# Side-chain swaps in a minibinder against NifZ

The binder covered a patch of strands and loops on the nitrogen fixation protein NifZ, where hydrophobic side chains lay among charged and polar ones. All structures and binding outcomes described here were computed, not measured.

Target sequence: MDVFNARFPTGSEVRVVRNVRNDGSFSGKEKGDLLIEAGETGIVRSSGYFLQNQVIYEVFFPERNRIIGVRDTEVIDASLEWIPCLFRSLDKAYLTLALKMKGEIIAVKGDIVEVQRVYRDLETGKLDYEIEVAGHLVKLDSRALREIEAEPETAASL

Starting binder, 63 residues: QRIRRFRIDLRMEKGNTYFFEFSGKTDEELLAQLREILRKYPFSGKDKRRLARQFFGSLEALQ

The predicted pose of the binder on its target:
Amino acid sequence: MDVFNARFPTGSEVRVVRNVRNDGSFSGKEKGDLLIEAGETGIVRSSGYFLQNQVIYEVFFPERNRIIGVRDTEVIDASLEWIPCLFRSLDKAYLTLALKMKGEIIAVKGDIVEVQRVYRDLETGKLDYEIEVAGHLVKLDSRALREIEAEPETAASL
Amino acid sequence: QRIRRFRIDLRMEKGNTYFFEFSGKTDEELLAQLREILRKYPFSGKDKRRLARQFFGSLEALQ
């Protein structure tokens, strides 16, 4: 039983792109409990509408042995490369490349920047971060940022 | 509704092969059998995914 024009027919393998938590409707768990972790895969059982025009998939997650309703916006094709989201809004990260704007260098490799927004293309799985640099908002591929590795305190003489 | 039957041979990462037979009239009945197997056996996450893929592949082939 599938919704007409659903992205994922029955039998499709999908991956959740963010944590799915109990909204109170899943029995045996408390409200707010983690049901499915981002990056886990499942198999579409069916699709339906929620609130008349939001596509919901009924997905079987074999590792959890659970059947969970997930929104169309919460899943991507499982065959796509999985790019974990490492940063959220207000997180700090190192740049892995220099940035130029109209021929002028506005940031260099190793600069610390603050993430403003995260974007995921649900059709390709591509993950982009929007940062603010020199008063400009710049959207960068996820490979342009790396976690800030804490220097050992002894090595940093701090 | 017709009874659907199929068998899955699952080679474990550690060398043993398990045979699972499924028989039922509805997808719900067949899935309940899979879910009991997943509850009963201490599969790795990878083997759980492999079994589920074979299960749904077999189910599709019977439709």
């Amino acid at each position: 039983m599938d919704v007409f024009n659903a992205r994922f027919p029955t039998g499709s393998e999908v991956r959740v792109v963010r944590n799915v938590r109990n909204d109170g409707s899943f029995s045996g768990k408390e409200k707010g409990d983690l049901l499915i972790e981002a990056g886990e895969t499942g198999i579409v059982r069916s699709s339906g509408y929620f609130l008349q025009n939001q596509v919901i998939y009924e997905v079987f997650f074999p590792e959890r042995n659970r059947i969970i309703g997930v929104r169309d916006t919460e899943v991507i094709d499982a065959s796509l490369e999985w790019i974990p989201c490492l940063f959220r809004s207000l997180d700090k990260a190192y740049l892995t490349l220099a940035l130029k704007m109209k021929g002028e260098i506005i940031a260099v490799k190793g600069d610390i920047v603050e993430v403003q927004r995260v974007y995921r293309d649900l059709e390709t799985g591509k993950l982009d971060y929007e940062i603010e640099v020199a008063g400009h908002l710049v959207k960068l591929d996820s490979r342009a940022l790396r976690e800030i590795e804490a220097e050992p305190e002894t090595a940093a003489s701090l | 509704q017709r009874i659907r039957r199929f068998r899955i041979d699952l080679r474990m990462e550690k060398g043993n092969t398990y045979f699972f037979e499924f028989s039922g009239k509805t997808d719900e009945e067949l899935l309940a059998q899979l879910r009991e197997i997943l509850r009963k056996y201490p599969f790795s996450g990878k083997d759980k995914r492999r079994l589920a893929r074979q299960f749904f592949g077999s189910l599709e082939a019977l439709q």

Binder helix 1 lay against NifZ R45, F60, P62 and N65, while helix 2 shared part of that surface and also reached NifZ E13, I43 and E63. Each variant was made from and compared with the parent, meaning the best design up to that point.

## 1. D9N

The predicted interaction of the D9N variant lost strength against the parent. The swap removed a negative charge from binder strand 1, but neither side chain made steady contact with NifZ, so the contacts did not explain the loss. D9 stayed.

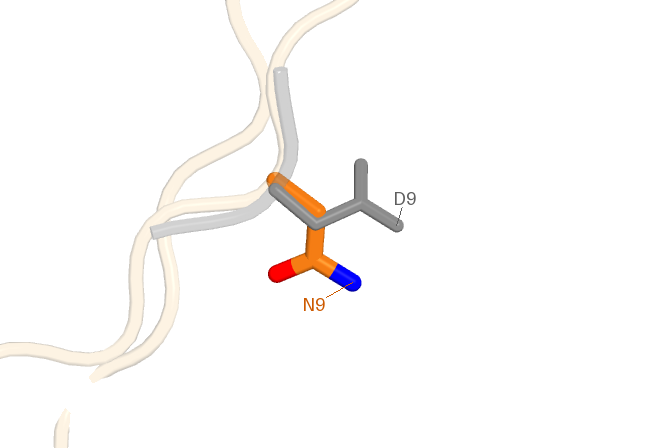
D9N, with the old side chain in gray and the new in orange; target residues, blue in other close-ups, were too distant to draw. In every panel, a dashed line is a polar contact in that particular model; a bond that most other predictions lack is treated as absent in the text.

## 2. R35Q

R35Q was flagged for a predicted gain in affinity and became the parent. Like arginine, glutamine at this helix 1 position rested against NifZ F60 and N65 and formed backbone-mediated hydrogen bonds with N65, although the bond to that residue's side chain was absent. Binder L31 gained contact with NifZ I67, while binder L38 lost NifZ P62. The shorter, neutral side chain may have let the helix settle more favorably.

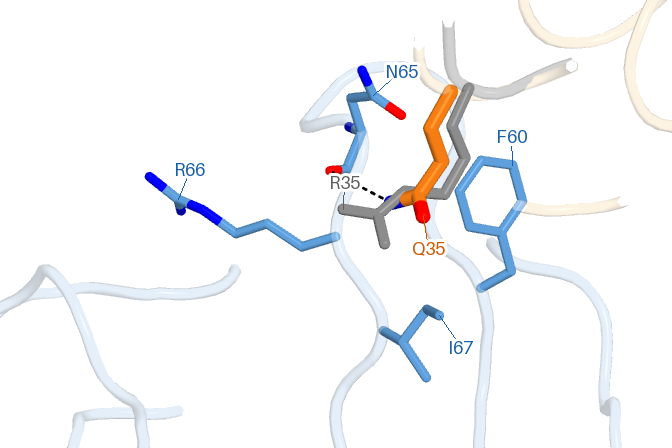
R35Q with NifZ F60, N65, R66 and I67.

## 3. F56L

Once F56L was made, the binder was predicted to grip NifZ far more loosely than the parent. F56 on binder helix 2 had lain against NifZ I43, R45 and F60, and with leucine no reliable binding arrangement emerged. Leucine is also hydrophobic, so the ring's size and flat face probably mattered. F56 was kept.

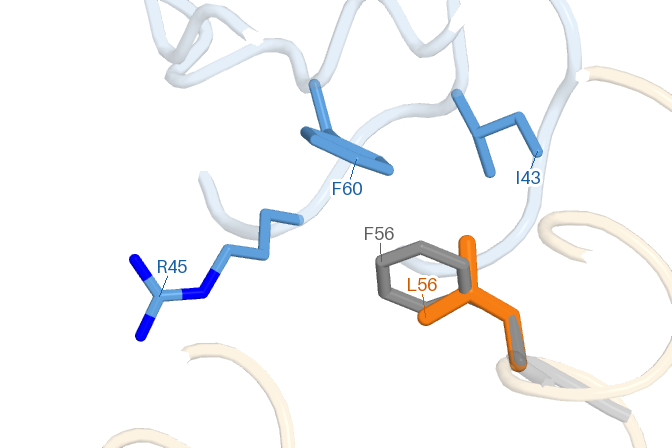
F56L with NifZ I43, R45 and F60.

## 4. L31I

With L31I, the binder ranked alongside the parent in predicted binding. On helix 1, leucine had reached NifZ R45, F60 and I67, whereas isoleucine, which branches nearer the backbone, reached only R45. New contacts from binder R49 to NifZ P62 and from binder A52 to NifZ F60 may have compensated. The swap was not adopted.

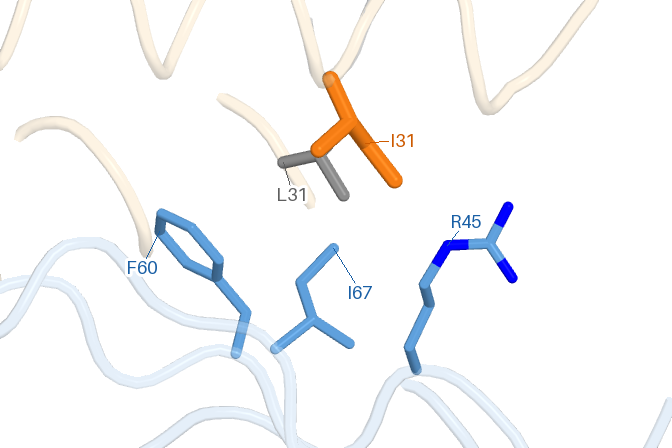
L31I with NifZ R45, F60 and I67.

## 5. L38Q

The modelled interaction of the L38Q variant was far weaker than the parent's. The helix 1 leucine had covered NifZ F60 and N65, and the variant could not be placed with confidence. A polar amide probably made a poor substitute beside the aromatic ring. L38 remained.

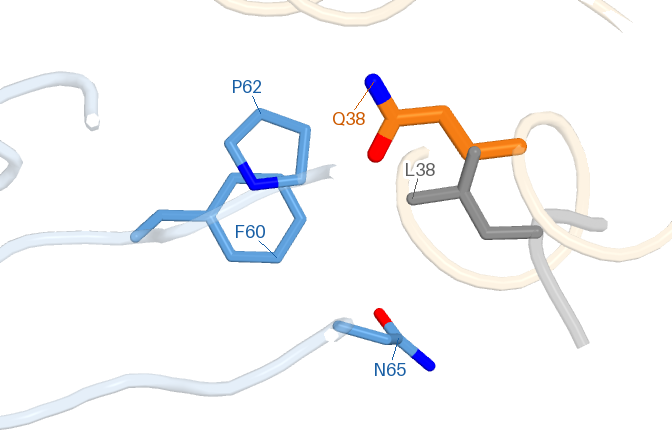
L38Q with NifZ F60, P62 and N65.

## 6. D27W

D27W was flagged as making little difference to predicted affinity. The helix 1 aspartate had no steady target partner. Tryptophan leaned on NifZ R45, but binder L31 lost that same residue and binder K48 lost its packing against NifZ E63, possibly an even trade. The parent was unchanged.

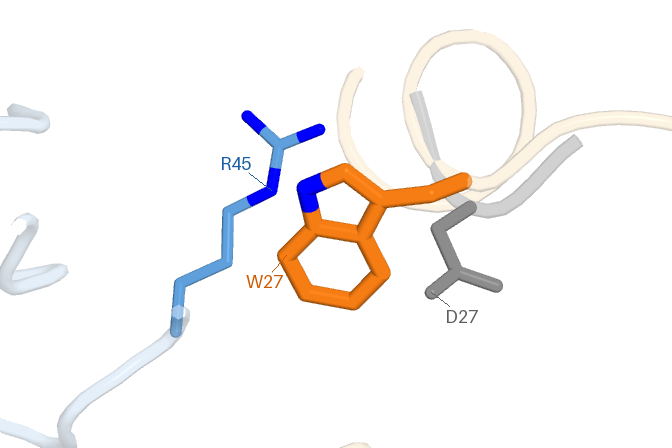
D27W with NifZ R45.

## 7. D27E

With D27E in place, the binder was expected to hold NifZ about as tightly as the parent. Glutamate kept the charge and added reach, yet only grazed NifZ R45, apparently too little to matter. D27 stayed.

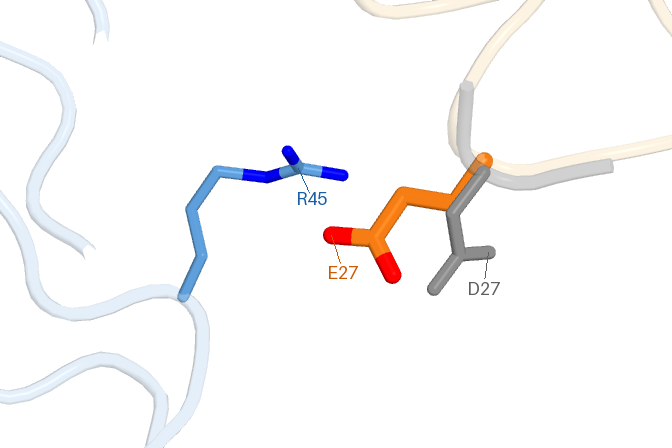
D27E with NifZ R45.

## 8. L34N

L34N put the binder far below the parent in predicted binding. The helix 1 leucine had sat against NifZ F60, and asparagine left no dependable model of the complex. Being smaller and polar, it likely removed part of the hydrophobic cover over that ring. The swap was dropped.

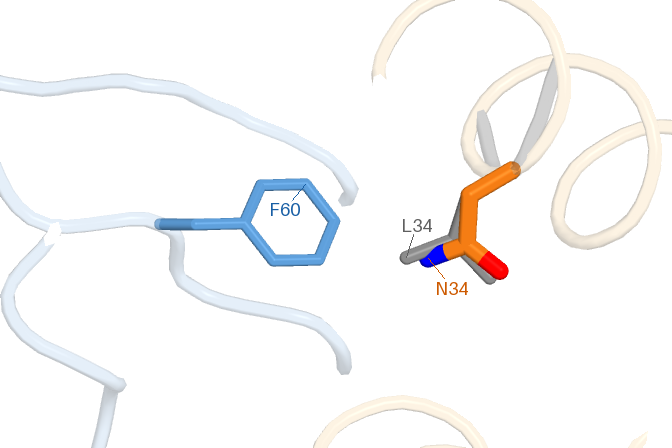
L34N laid onto the parent's pose, with NifZ F60.

## 9. A52R

The computed interaction of the A52R variant lost a great deal of strength against the parent. The alanine's methyl group on helix 2 had fitted against NifZ P62, while the arginine variant had no trustworthy bound position. A long, charged side chain probably lacked room there. A52 was retained.

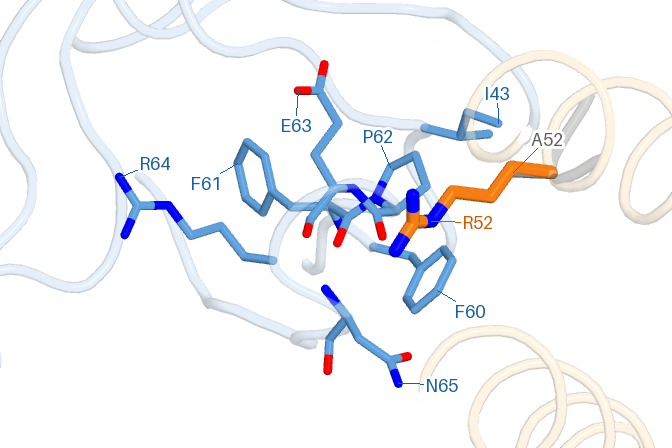
A52R laid onto the parent's pose, with NifZ I43 and F60 through N65.

## 10. G45P/R53M

G45P/R53M was flagged for a predicted loss of affinity. On helix 2, proline pressed against NifZ E63, which glycine had only brushed. Methionine touched NifZ I43 but gave up arginine's salt bridge to NifZ E13. Binder R49 switched its own bridge from NifZ E63 to E13, binder F56 lost NifZ R45, and binder A52 gained NifZ F60. Disturbed charge pairing may have been the cost, but neither swap was tested alone. Neither was kept.

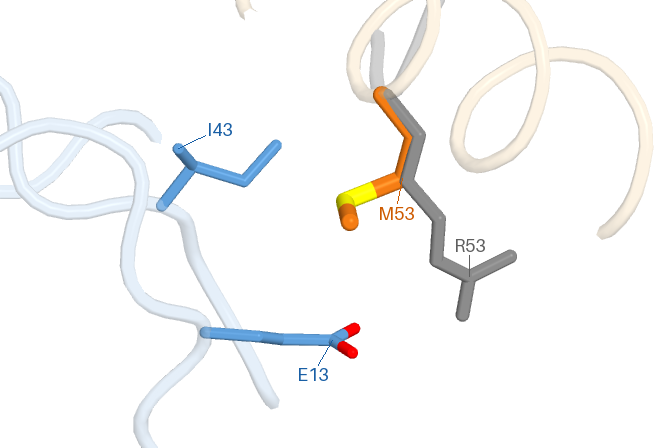
R53M with NifZ E13 and I43.

## 11. L31S/F56H

After L31S/F56H, the modelled grip was far looser than the parent's. Between them, the leucine and phenylalanine had covered NifZ I43, R45, F60 and I67 from both helices. Their smaller, more polar replacements gave no convincing complex, plausibly through lost hydrophobic packing, though each swap's share was unknown. Both were discarded.

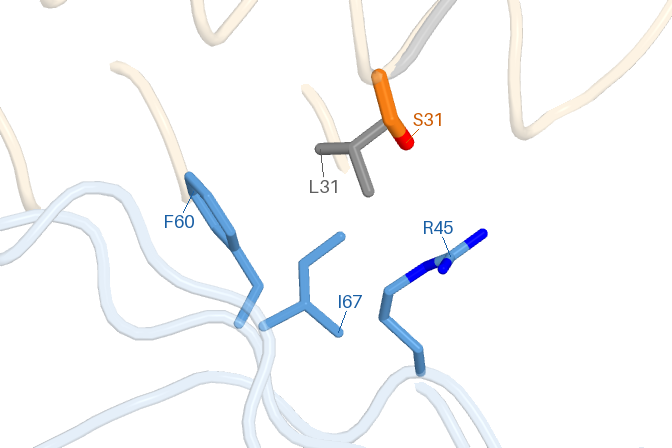
L31S laid onto the parent's pose, with NifZ R45, F60 and I67.

## 12. E28D

With E28D, the binder ranked above the parent in predicted binding, and the swap was carried forward. Both acids formed a salt bridge from helix 1 to NifZ R45, so the contacts did not explain the gain. The shorter aspartate may have had less flexibility to give up on pairing.

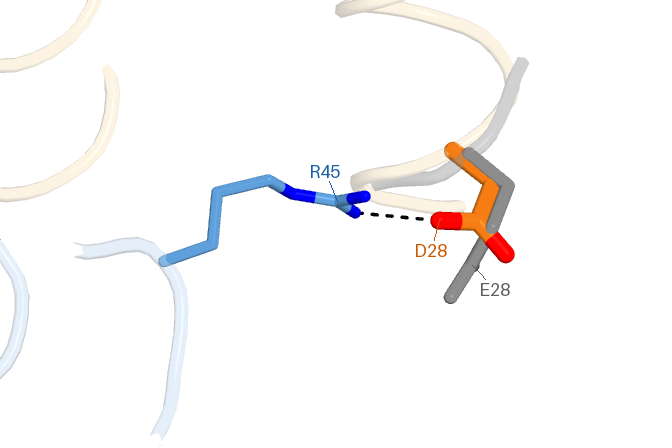
E28D with NifZ R45.

## 13. Q35D/A52Q

The predicted interaction of the Q35D/A52Q variant fell far short of the parent's. Binder Q35 had touched NifZ F60 and, in this parent, hydrogen-bonded to both backbone and side chain of NifZ N65. Binder A52 had met NifZ P62. The variant could not be positioned reliably. Charge beside the ring, crowding at the proline or both could have been responsible, and the parent stood.

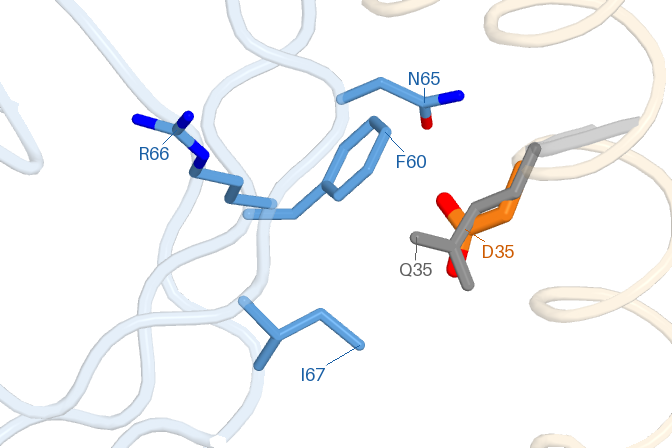
Q35D laid onto the parent's pose, with NifZ F60, N65, R66 and I67.

## 14. M12D/F19P

M12D/F19P was flagged for a predicted affinity gain and became the parent. These positions, on binder strands 1 and 2, had no steady contact with NifZ before or after. An indirect effect through the binder's fold was possible, but the contacts offered no explanation, and neither swap could be credited alone.

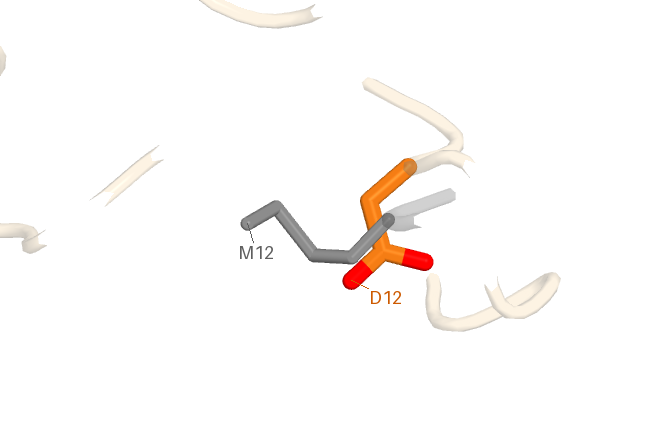
M12D, with no target residue near enough to draw.

## 15. R49H

Once R49H was made, the binder was expected to grip about as tightly as the parent. On helix 2, histidine kept arginine's packing against NifZ P62 and E63, added NifZ T41, and replaced the salt bridge to E63 with a hydrogen bond. Binder R53 gained packing against NifZ E13, while binder Q35 lost a hydrogen bond to NifZ N65 and binder L38 lost NifZ P62. These changes seemed to cancel, and R49 stayed.

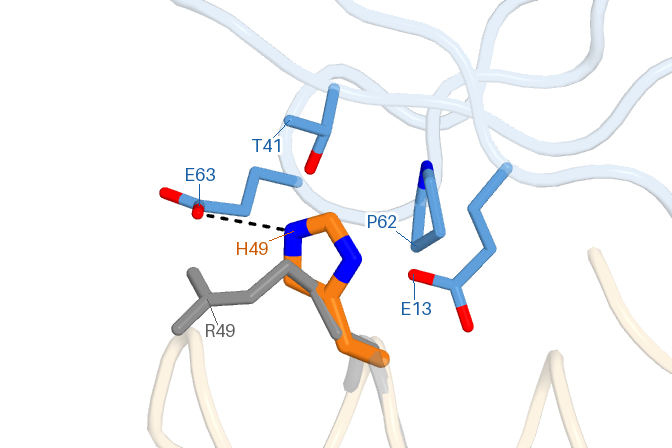
R49H with NifZ E13, T41, P62 and E63.

## 16. Q1N

Q1N left the binder about level with the parent in predicted binding. Neither amide at the binder's N-terminus engaged NifZ steadily, which fitted the lack of effect. The swap was not kept.

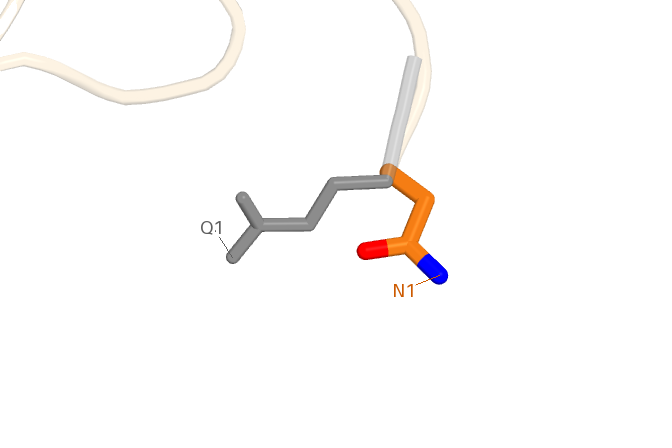
Q1N, with no target residue near enough to draw.

## 17. R53Y

The modelled interaction of the R53Y variant lost strength against the parent. The helix 2 arginine had formed a salt bridge with NifZ E13, whereas tyrosine only skimmed NifZ E13 and I43. Loss of the positive charge was the likely cause, consistent with the variant containing R53M. R53 remained.

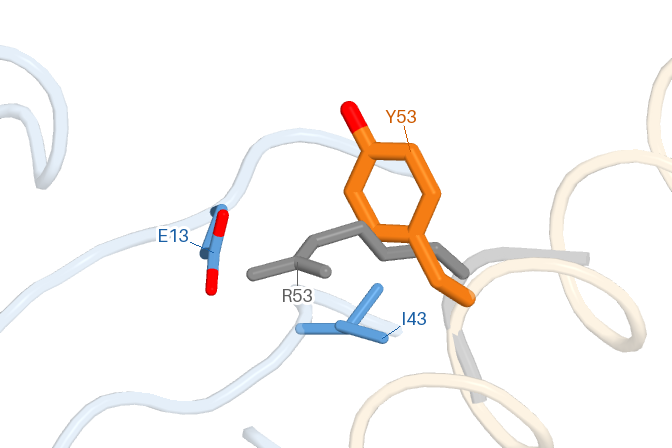
R53Y with NifZ E13 and I43.

## The final design and what NifZ favored

The best design was variant 14, carrying M12D/F19P/E28D/R35Q. It ranked far above the start in predicted binding, and its interface was modelled with confidence.

Final sequence: QRIRRFRIDLRDEKGNTYPFEFSGKTDDELLAQLQEILRKYPFSGKDKRRLARQFFGSLEALQ

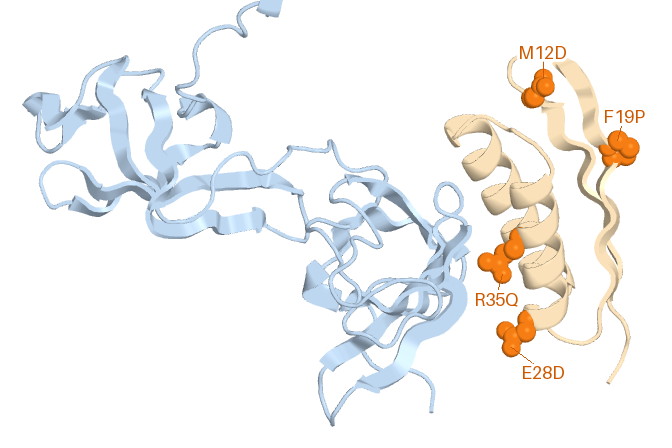
The final complex, with NifZ in pale blue, the binder in pale orange and side chains that differ from the start as orange spheres.

The predictions favored a hydrophobic cover over NifZ F60 and its neighbors, built from binder L31, L34, L38 and the aromatic F56, with a small A52 against NifZ P62. Position 31 tolerated isoleucine. Around this center they favored polar partners: aspartate at binder position 28 for NifZ R45, glutamine at 35 for NifZ N65, arginine at 53 for NifZ E13, and arginine or histidine at 49 for NifZ E63. Away from the interface, they preferred binder D9 and the D12/P19 pair for reasons that remained unclear.

The changes to avoid in the binder, by these predictions, were polar side chains at 34 or 38, a bulky one at 52, and the loss of phenylalanine at 56 or of the positive charge at 53.